Substitutions in a minibinder against a Maricaulis DUF6916 protein

The target, a DUF6916 domain-containing protein from Maricaulis, or possibly one domain of it: MKKTDQLTAQDFQALVGATFQLAHKPVSLDSVDIREAPTPEHRAPASITFVADEEIDVDHGTHLLSHPELGDHLLHIHRVNGGDKPTYELIIG

The starting binder, 69 residues long: SPERLFAIFSGLERDVLDHPELLDFYGEQKTKIWRALRDGDREGAARVARDAIPRIEEALAELERRAAQ

A model of the two together, with the target as the first chain:
């Protein structure tokens, strides 16, 4: 399993549509917004967006994100204004 | 340059991961930097990174001194 700072936008992009656990509640990976890395040595920054069927008690802050292929990661995740479902954003890079 | 500030900030993540009490602050700064860049406010993003880096470095040094006791 990769360490948290080694997760890439491509790792998430491969899993668009998959179910993750956010604070032990199911969410679906909706989209990945990848930008150009600031230098060739750094992983590309990305905004990773998850949607849920029900509100999850995760305001801004550090929460557990889990998927069988990526493992368990404590990441800063925050609620964003989305469509008709609760939506959460994670920034990597 | 702003690119160098972003690279230095990004490089601190490895050390921050060893100290869970810094995860919220680091994540908040990363989010501010991302949003500023998304909005085309490159100078604002650089300002966030410039201000955050020494604070994170000082906090890491303090936490590592405590761990060595």
């Amino acid at each position: 399993m990769k360490k948290t700072d080694q997760l890439t936008a491509q790792d998430f992009q491969a899993l668009v549509g998959a179910t993750f656990q956010l604070a032990h509640k199911p969410v679906s990976l909706d989209s990945v917004d990848i930008r150009e890395a600031p230098t060739p040595e750094h992983r590309a920054p990305a905004s990773i967006t998850f949607v849920a069927d029900e509100e999850i008690d995760v305001d801004h802050g550090t929460h557990l994100l889990s998927h069988p292929e990526l493992g368990d990661h404590l990441l800063h995740i925050h609620r964003v204004n989305g469509g008709d479902k609760p939506t959460y954003e994670l920034i990597i890079g | 340059s702003p690119e160098r500030l972003f690279a230095i900030f990004s490089g601190l993540e490895r050390d921050v991961l060893d100290h869970p009490e810094l995860l919220d602050f680091y994540g908040e700064q990363k989010t501010k930097i991302w949003r500023a860049l998304r909005d085309g406010d490159r100078e604002g993003a650089a300002r966030v990174a410039r201000d955050a880096i020494p604070r994170i470095e000082e906090a890491l040094a303090e936490l590592e001194r405590r761990a060595a006791q």

The binder meets the target with two helices. Helix 1 lies against the target's helical Thr4 and Asp5 and its loop residues Pro38, His42 and Arg43. Helix 2 crosses a surface made largely of strands, including the target's Ser47, Thr62, His78, Glu89 and Ile91. All structures and outcomes here are computed predictions, not measurements. Each candidate is built on the running best, initially the starting binder, and compared with it.

We begin with Leu17→Phe in helix 1, where the leucine rests against the target's Thr4 and Asp5. The predicted effect on binding is strongly detrimental. Phenylalanine keeps both neighbors, but binder Ala7 loses target His42 and binder Trp34 loses target Asp33. The rigid ring may shift how the whole binder sits.

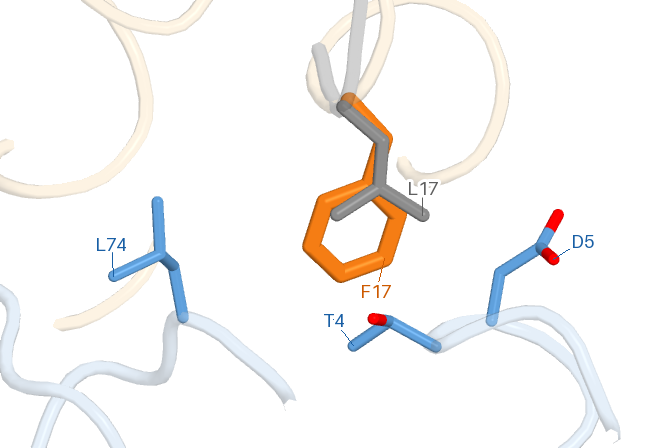
Leu17→Phe near target Thr4, Asp5 and Leu74, with the old side chain gray, the new one orange and the target's residues blue. The close-ups each come from a single predicted structure, whose polar contacts are dashed; the text follows the consensus of the predictions, so the two can differ.

Gly27→Leu adds a side chain in helix 2, where the glycine only grazes the target's His76. It is likely to be very harmful to binding relative to the running best. No reliable bound arrangement emerges, perhaps because the helix lies too close to the target here to admit a leucine.

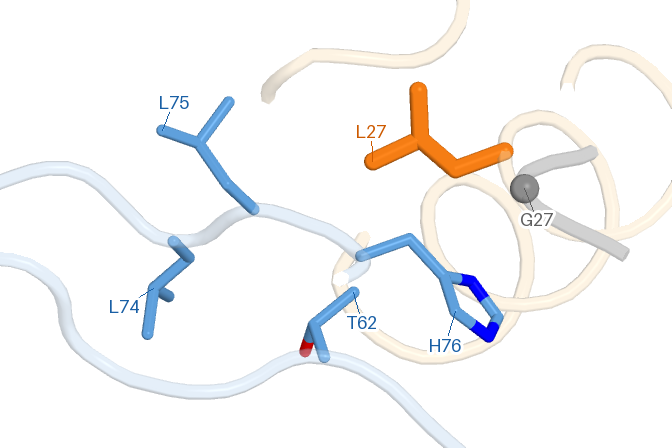
Gly27→Leu with target Thr62, Leu74, Leu75 and His76.

Lys30→Thr replaces a helix 2 lysine that lies against the target's Ile91 and hydrogen-bonds to its backbone, despite the like charge of target Arg43 nearby. Carrying this substitution, the modelled complex appears far less stable than the running best, and the binder's position is uncertain. Threonine removes the possible repulsion but is probably too short to reach the backbone.

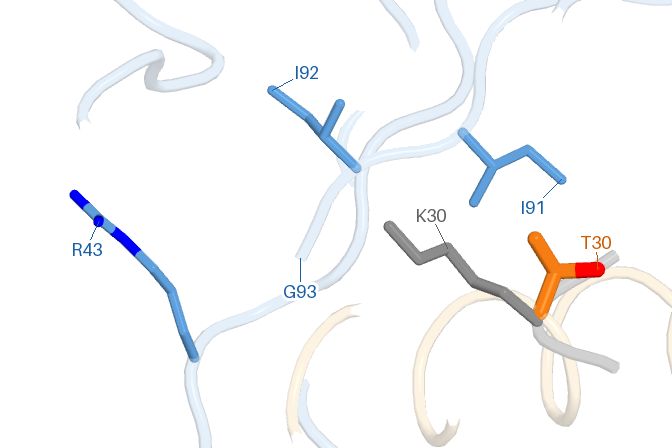
Lys30→Thr with target Arg43, Ile91, Ile92 and Gly93.

Phe6→Tyr adds a hydroxyl to a helix 1 ring that leans on the target's Pro38. Relative to the running best, it is predicted to bind about the same. Tyrosine still meets the proline, suggesting there is room for the hydroxyl, although binder Arg14 no longer packs against target Asp5.

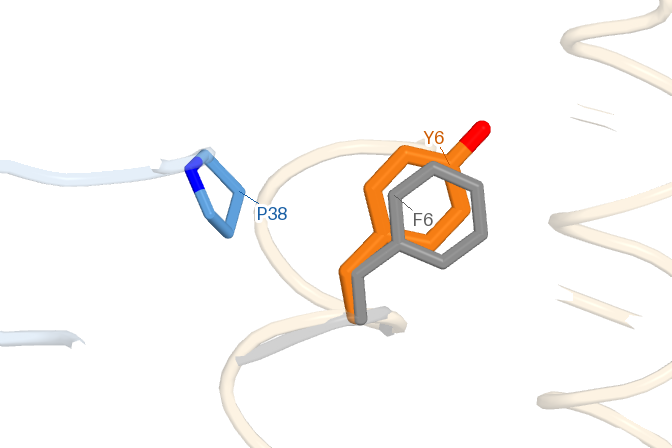
Phe6→Tyr beside target Pro38.

Phe6→Val trades that same ring on target Pro38 for a small branched side chain. With valine present, the binder's grip is expected to hold about steady. Valine also reaches Pro38, while packing lapses between binder Arg14 and target Asp5, and between binder Trp34 and target Arg35. An aromatic ring seems dispensable at position 6.

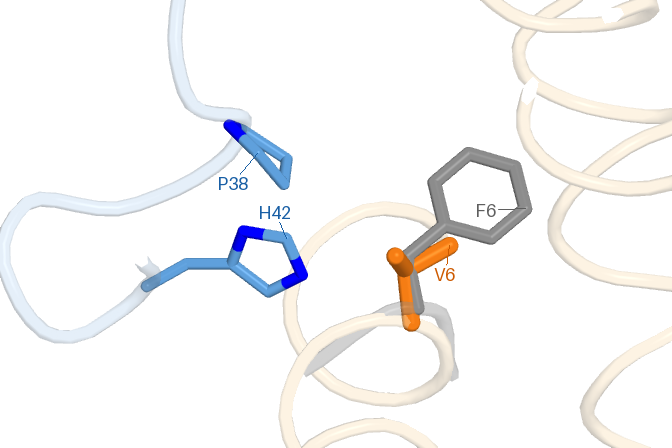
Phe6→Val with target Pro38 and His42.

Thr31→Asn alters a helix 2 residue that sits against the target's His78. The variant shows greatly reduced predicted binding, and the binder cannot be placed with confidence. Asparagine is similar in size but replaces the branched, partly nonpolar shape with a polar amide, which may fit poorly against the histidine.

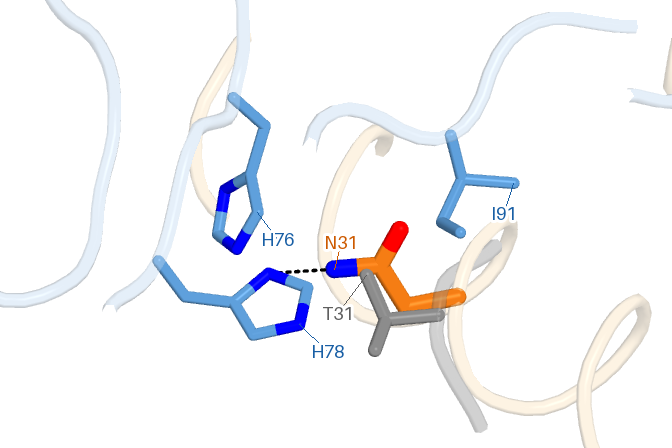
Thr31→Asn with target His76, His78 and Ile91.

Asp24→Glu lengthens a helix 2 acid that touches the target's Gly61 and hydrogen-bonds to both the side chain and backbone of its Thr62. The computed effect on binding is severely detrimental, leaving no dependable model of the complex. The charge is unchanged, so the extra methylene probably carries the carboxylate out of position for those hydrogen bonds.

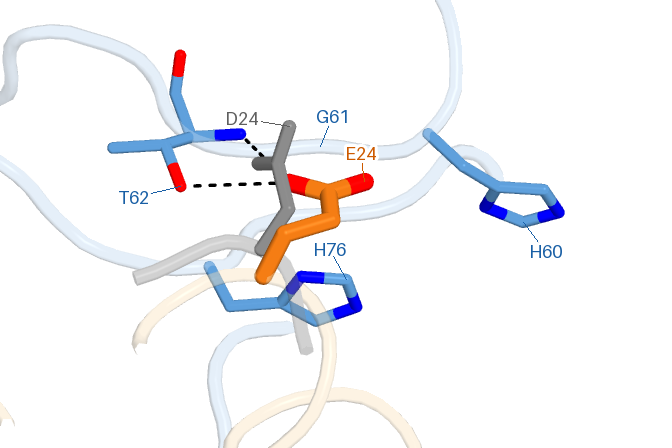
Asp24→Glu with target His60, Gly61, Thr62 and His76.

Leu17→Tyr returns to the leucine on target Thr4 and Asp5. The prediction is that it harms binding relative to the running best. Tyrosine keeps both contacts, but binder Ala7 again parts from target His42. Both rings therefore seem to fit less well than leucine, though the contacts do not explain why tyrosine costs less than phenylalanine.

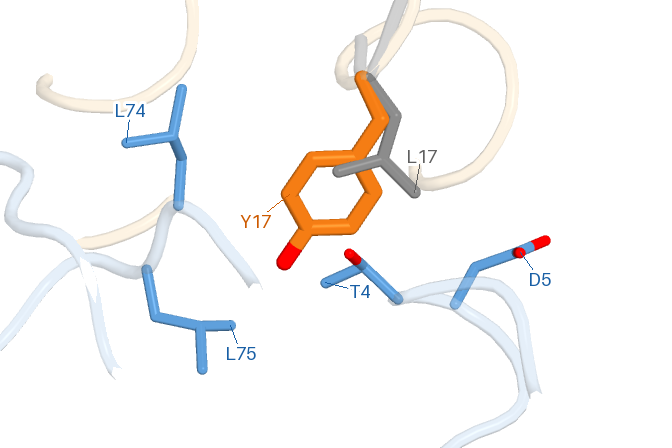
Leu17→Tyr with target Thr4, Asp5, Leu74 and Leu75.

Glu13→Asp shortens a helix 1 residue that packs against the target's Asp5 and forms a salt bridge with its Arg43. With this substitution, the modelled complex appears less stable than the running best. The salt bridge survives, but the Asp5 contact goes, as does binder Lys30's hydrogen bond to the target's Ile91 backbone. Length seems to matter along with charge.

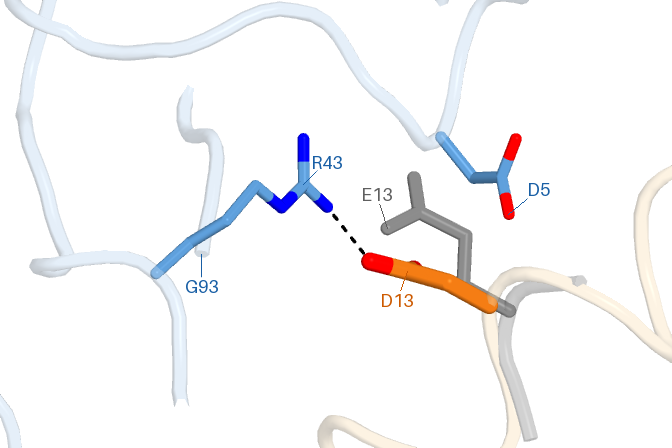
Glu13→Asp with target Asp5, Arg43 and Gly93.

Glu13→Tyr puts a neutral ring in place of the same glutamate, which contacts target Asp5 and Arg43. Relative to the running best, it is expected to bind much worse. The prediction settles on no clear arrangement. Tyrosine cannot form the salt bridge that aspartate retains, and its bulk may add to the loss.

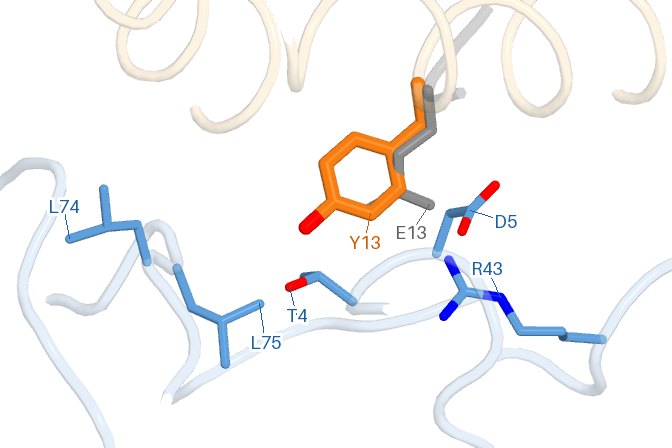
Glu13→Tyr with target Thr4, Asp5, Arg43, Leu74 and Leu75.

Trp34→Phe shrinks a helix 2 ring nestled among the target's Asp33, Arg35, Pro45, Ala46, Ser47 and Ile91. Provided it is present, the binder's hold is predicted to tighten. Phenylalanine keeps all of these but Asp33, and binder Arg38 gains a salt bridge with target Glu89. The smaller ring may let the helix settle more favorably. This candidate becomes the running best.

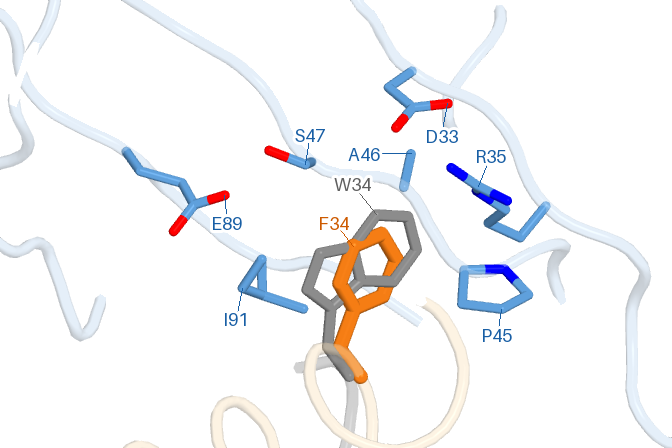
Trp34→Phe with target Asp33, Arg35, Pro45, Ala46, Ser47, Glu89 and Ile91.

Arg35→His changes the binder's next residue, which packs against and hydrogen-bonds to target His78 and forms a salt bridge with target Glu89. The variant shows improved predicted binding. Histidine gives up His78 and instead lies against Glu89, hydrogen-bonding to it. With binder Arg38 already supplying a countercharge, a compact partner may suit Glu89 better than another arginine. The new running best carries Trp34→Phe + Arg35→His.

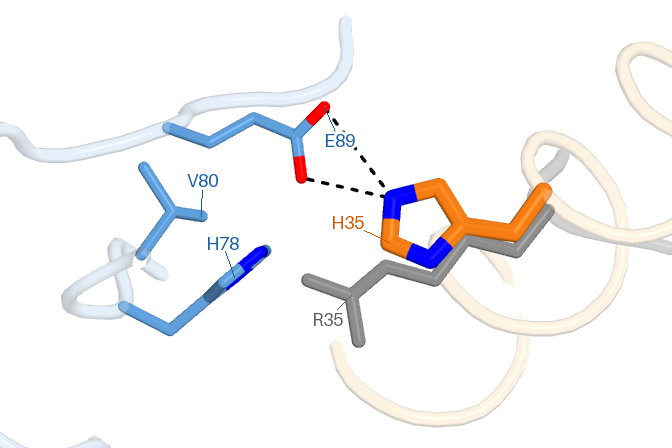
Binder Arg35→His with target His78, Val80 and Glu89.

Ala7→Thr enlarges a helix 1 residue that makes a backbone hydrogen bond with the target's His42. The modelled effect on binding is roughly neutral. Threonine packs against His42 without that bond, plausibly an even trade, and the running best keeps alanine.

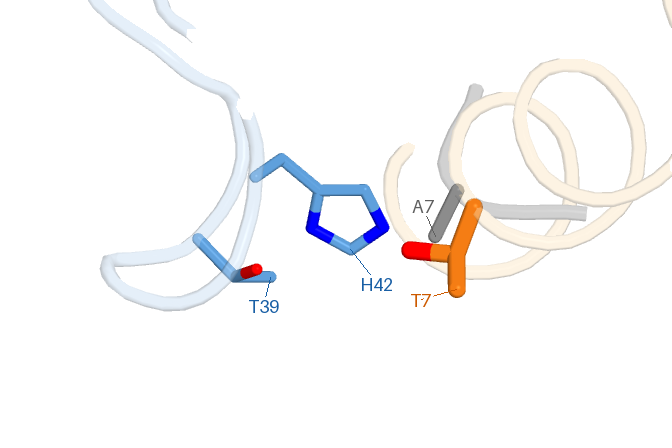
Ala7→Thr with target Thr39 and His42.

His35→Glu replaces the binder histidine that touches and hydrogen-bonds to target Glu89. Relative to the running best, it is likely to be highly detrimental to binding. No trustworthy placement is found. Arginine and histidine can both donate hydrogen bonds to Glu89, whereas a second carboxylate would presumably repel it.

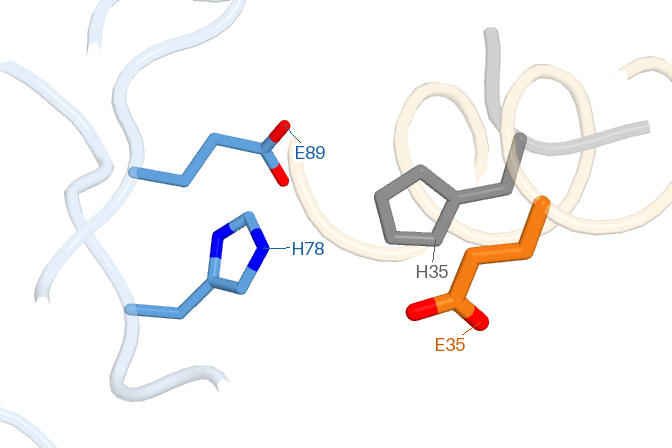
His35→Glu with target His78 and Glu89.

Phe6→Asn puts a small polar residue in place of the ring on target Pro38. Carrying it, the computed complex appears more stable than the running best. Asparagine only brushes the target's Pro45 and Gly93, but its neighbors rearrange: binder Arg4 and Ala7 now meet Pro38, and binder Ser10 hydrogen-bonds to the Gly93 backbone, while binder Lys30 loses its bond to the Ile91 backbone. Tyrosine and valine both stayed on Pro38 in the starting background, so the gain may come from vacating that spot and letting helix 1 reseat. Asn6 joins the running best.

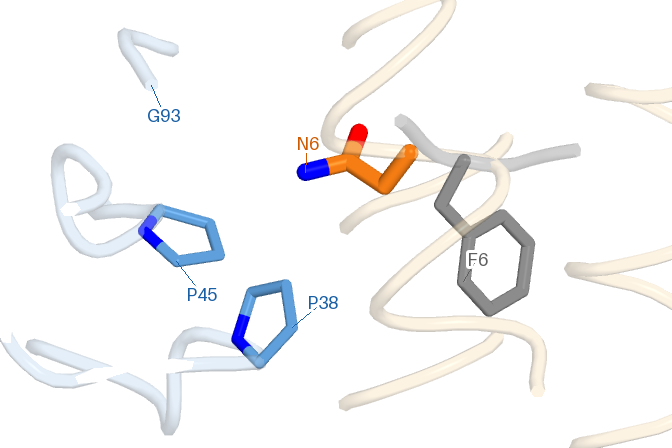
Phe6→Asn with target Pro38, Pro45 and Gly93.

Glu28→Gln removes the charge from a helix 2 residue lying against the target's His76. Relative to the running best, predicted binding is about the same. Glutamine makes only glancing contact with His76, suggesting that neither the charge nor this packing contributes much. Glutamate stays.

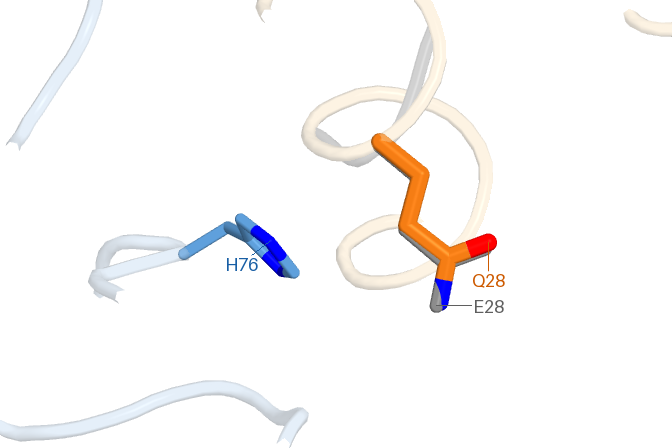
Glu28→Gln beside target His76.

Phe34→Tyr adds a hydroxyl to the ring seated among the target's Arg35, Pro45, Ala46, Ser47 and Ile91. With it present, the binder's hold is expected to loosen sharply. Tyrosine keeps that packing and adds hydrogen bonds to the side chain of target Asp33 and the backbones of Asp33 and Ser47. However, binder Arg4 leaves target Pro38, and binder Lys30 loses target Ile92 and its bond to the Gly93 backbone, ending up near the like-charged target Arg43. Tryptophan also reaches Asp33 and trails phenylalanine, so a ring extending that far may displace the binder. New hydrogen bonds need not mean a better interface.

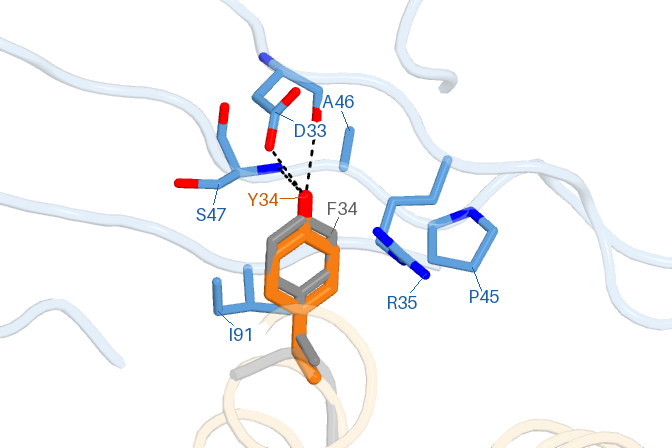
Phe34→Tyr with target Asp33, Arg35, Pro45, Ala46, Ser47 and Ile91.

Thr31→Ser removes a methyl group from a residue that now packs against both His78 and Ile91 of the target. The variant shows much weaker predicted binding. Serine scarcely reaches these residues or target Glu89. Binder Arg4 and Ala7 lose target Pro38, and binder Ser10 loses its bond to target Gly93. Binder Arg38 gains a hydrogen bond to target Ser47, but it and binder Lys30 sit near the target's Arg35 and Arg43, respectively, pairing like charges. Taken with the asparagine result, this suggests that threonine's methyl group and shape help seat the binder.

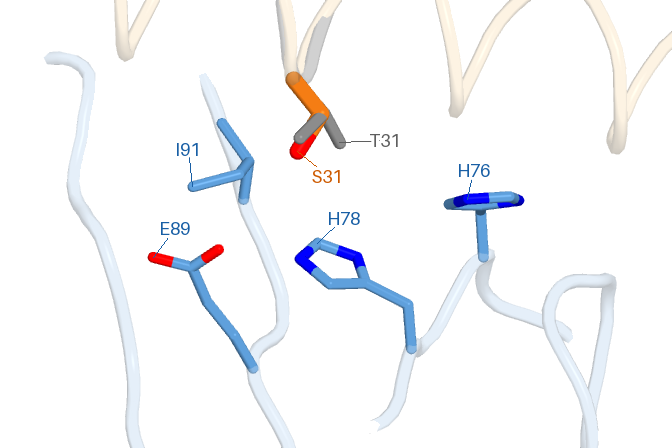
Thr31→Ser with target His76, His78, Glu89 and Ile91.

The best design overall carries Phe6→Asn + Trp34→Phe + Arg35→His. It has a confidently modelled interface and is predicted to bind far better than the starting binder. Its sequence is: SPERLNAIFSGLERDVLDHPELLDFYGEQKTKIFHALRDGDREGAARVARDAIPRIEEALAELERRAAQ

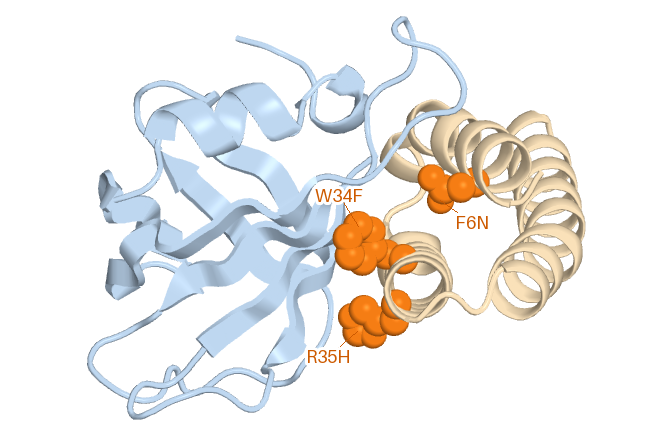
The whole final complex, with the target pale blue, the binder pale orange and the side chains that differ from the start as orange spheres.

For this target, the predictions favor close fit along binder helix 2. That means a short acid at position 24 for target Thr62, glycine at 27, a long lysine at 30 reaching target Ile91 through Gly93, and threonine at 31 against target His78 and Ile91. Position 34 does best with a plain phenyl ring in the patch around target Pro45 and Ile91, and position 35 with histidine, which joins binder Arg38 in engaging target Glu89. On helix 1, the predictions favor glutamate at 13 for target Arg43 and Asp5, leucine at 17 for target Thr4 and Asp5, and asparagine at 6, leaving target Pro38 to neighboring residues. Positions 7 and 28 tolerate the modest changes tried. The predictions argue against rings at 13 or 17, bulk at 27, a hydroxyl on the ring at 34, an acid facing target Glu89, and even conservative changes of length or shape at 13, 24 and 31.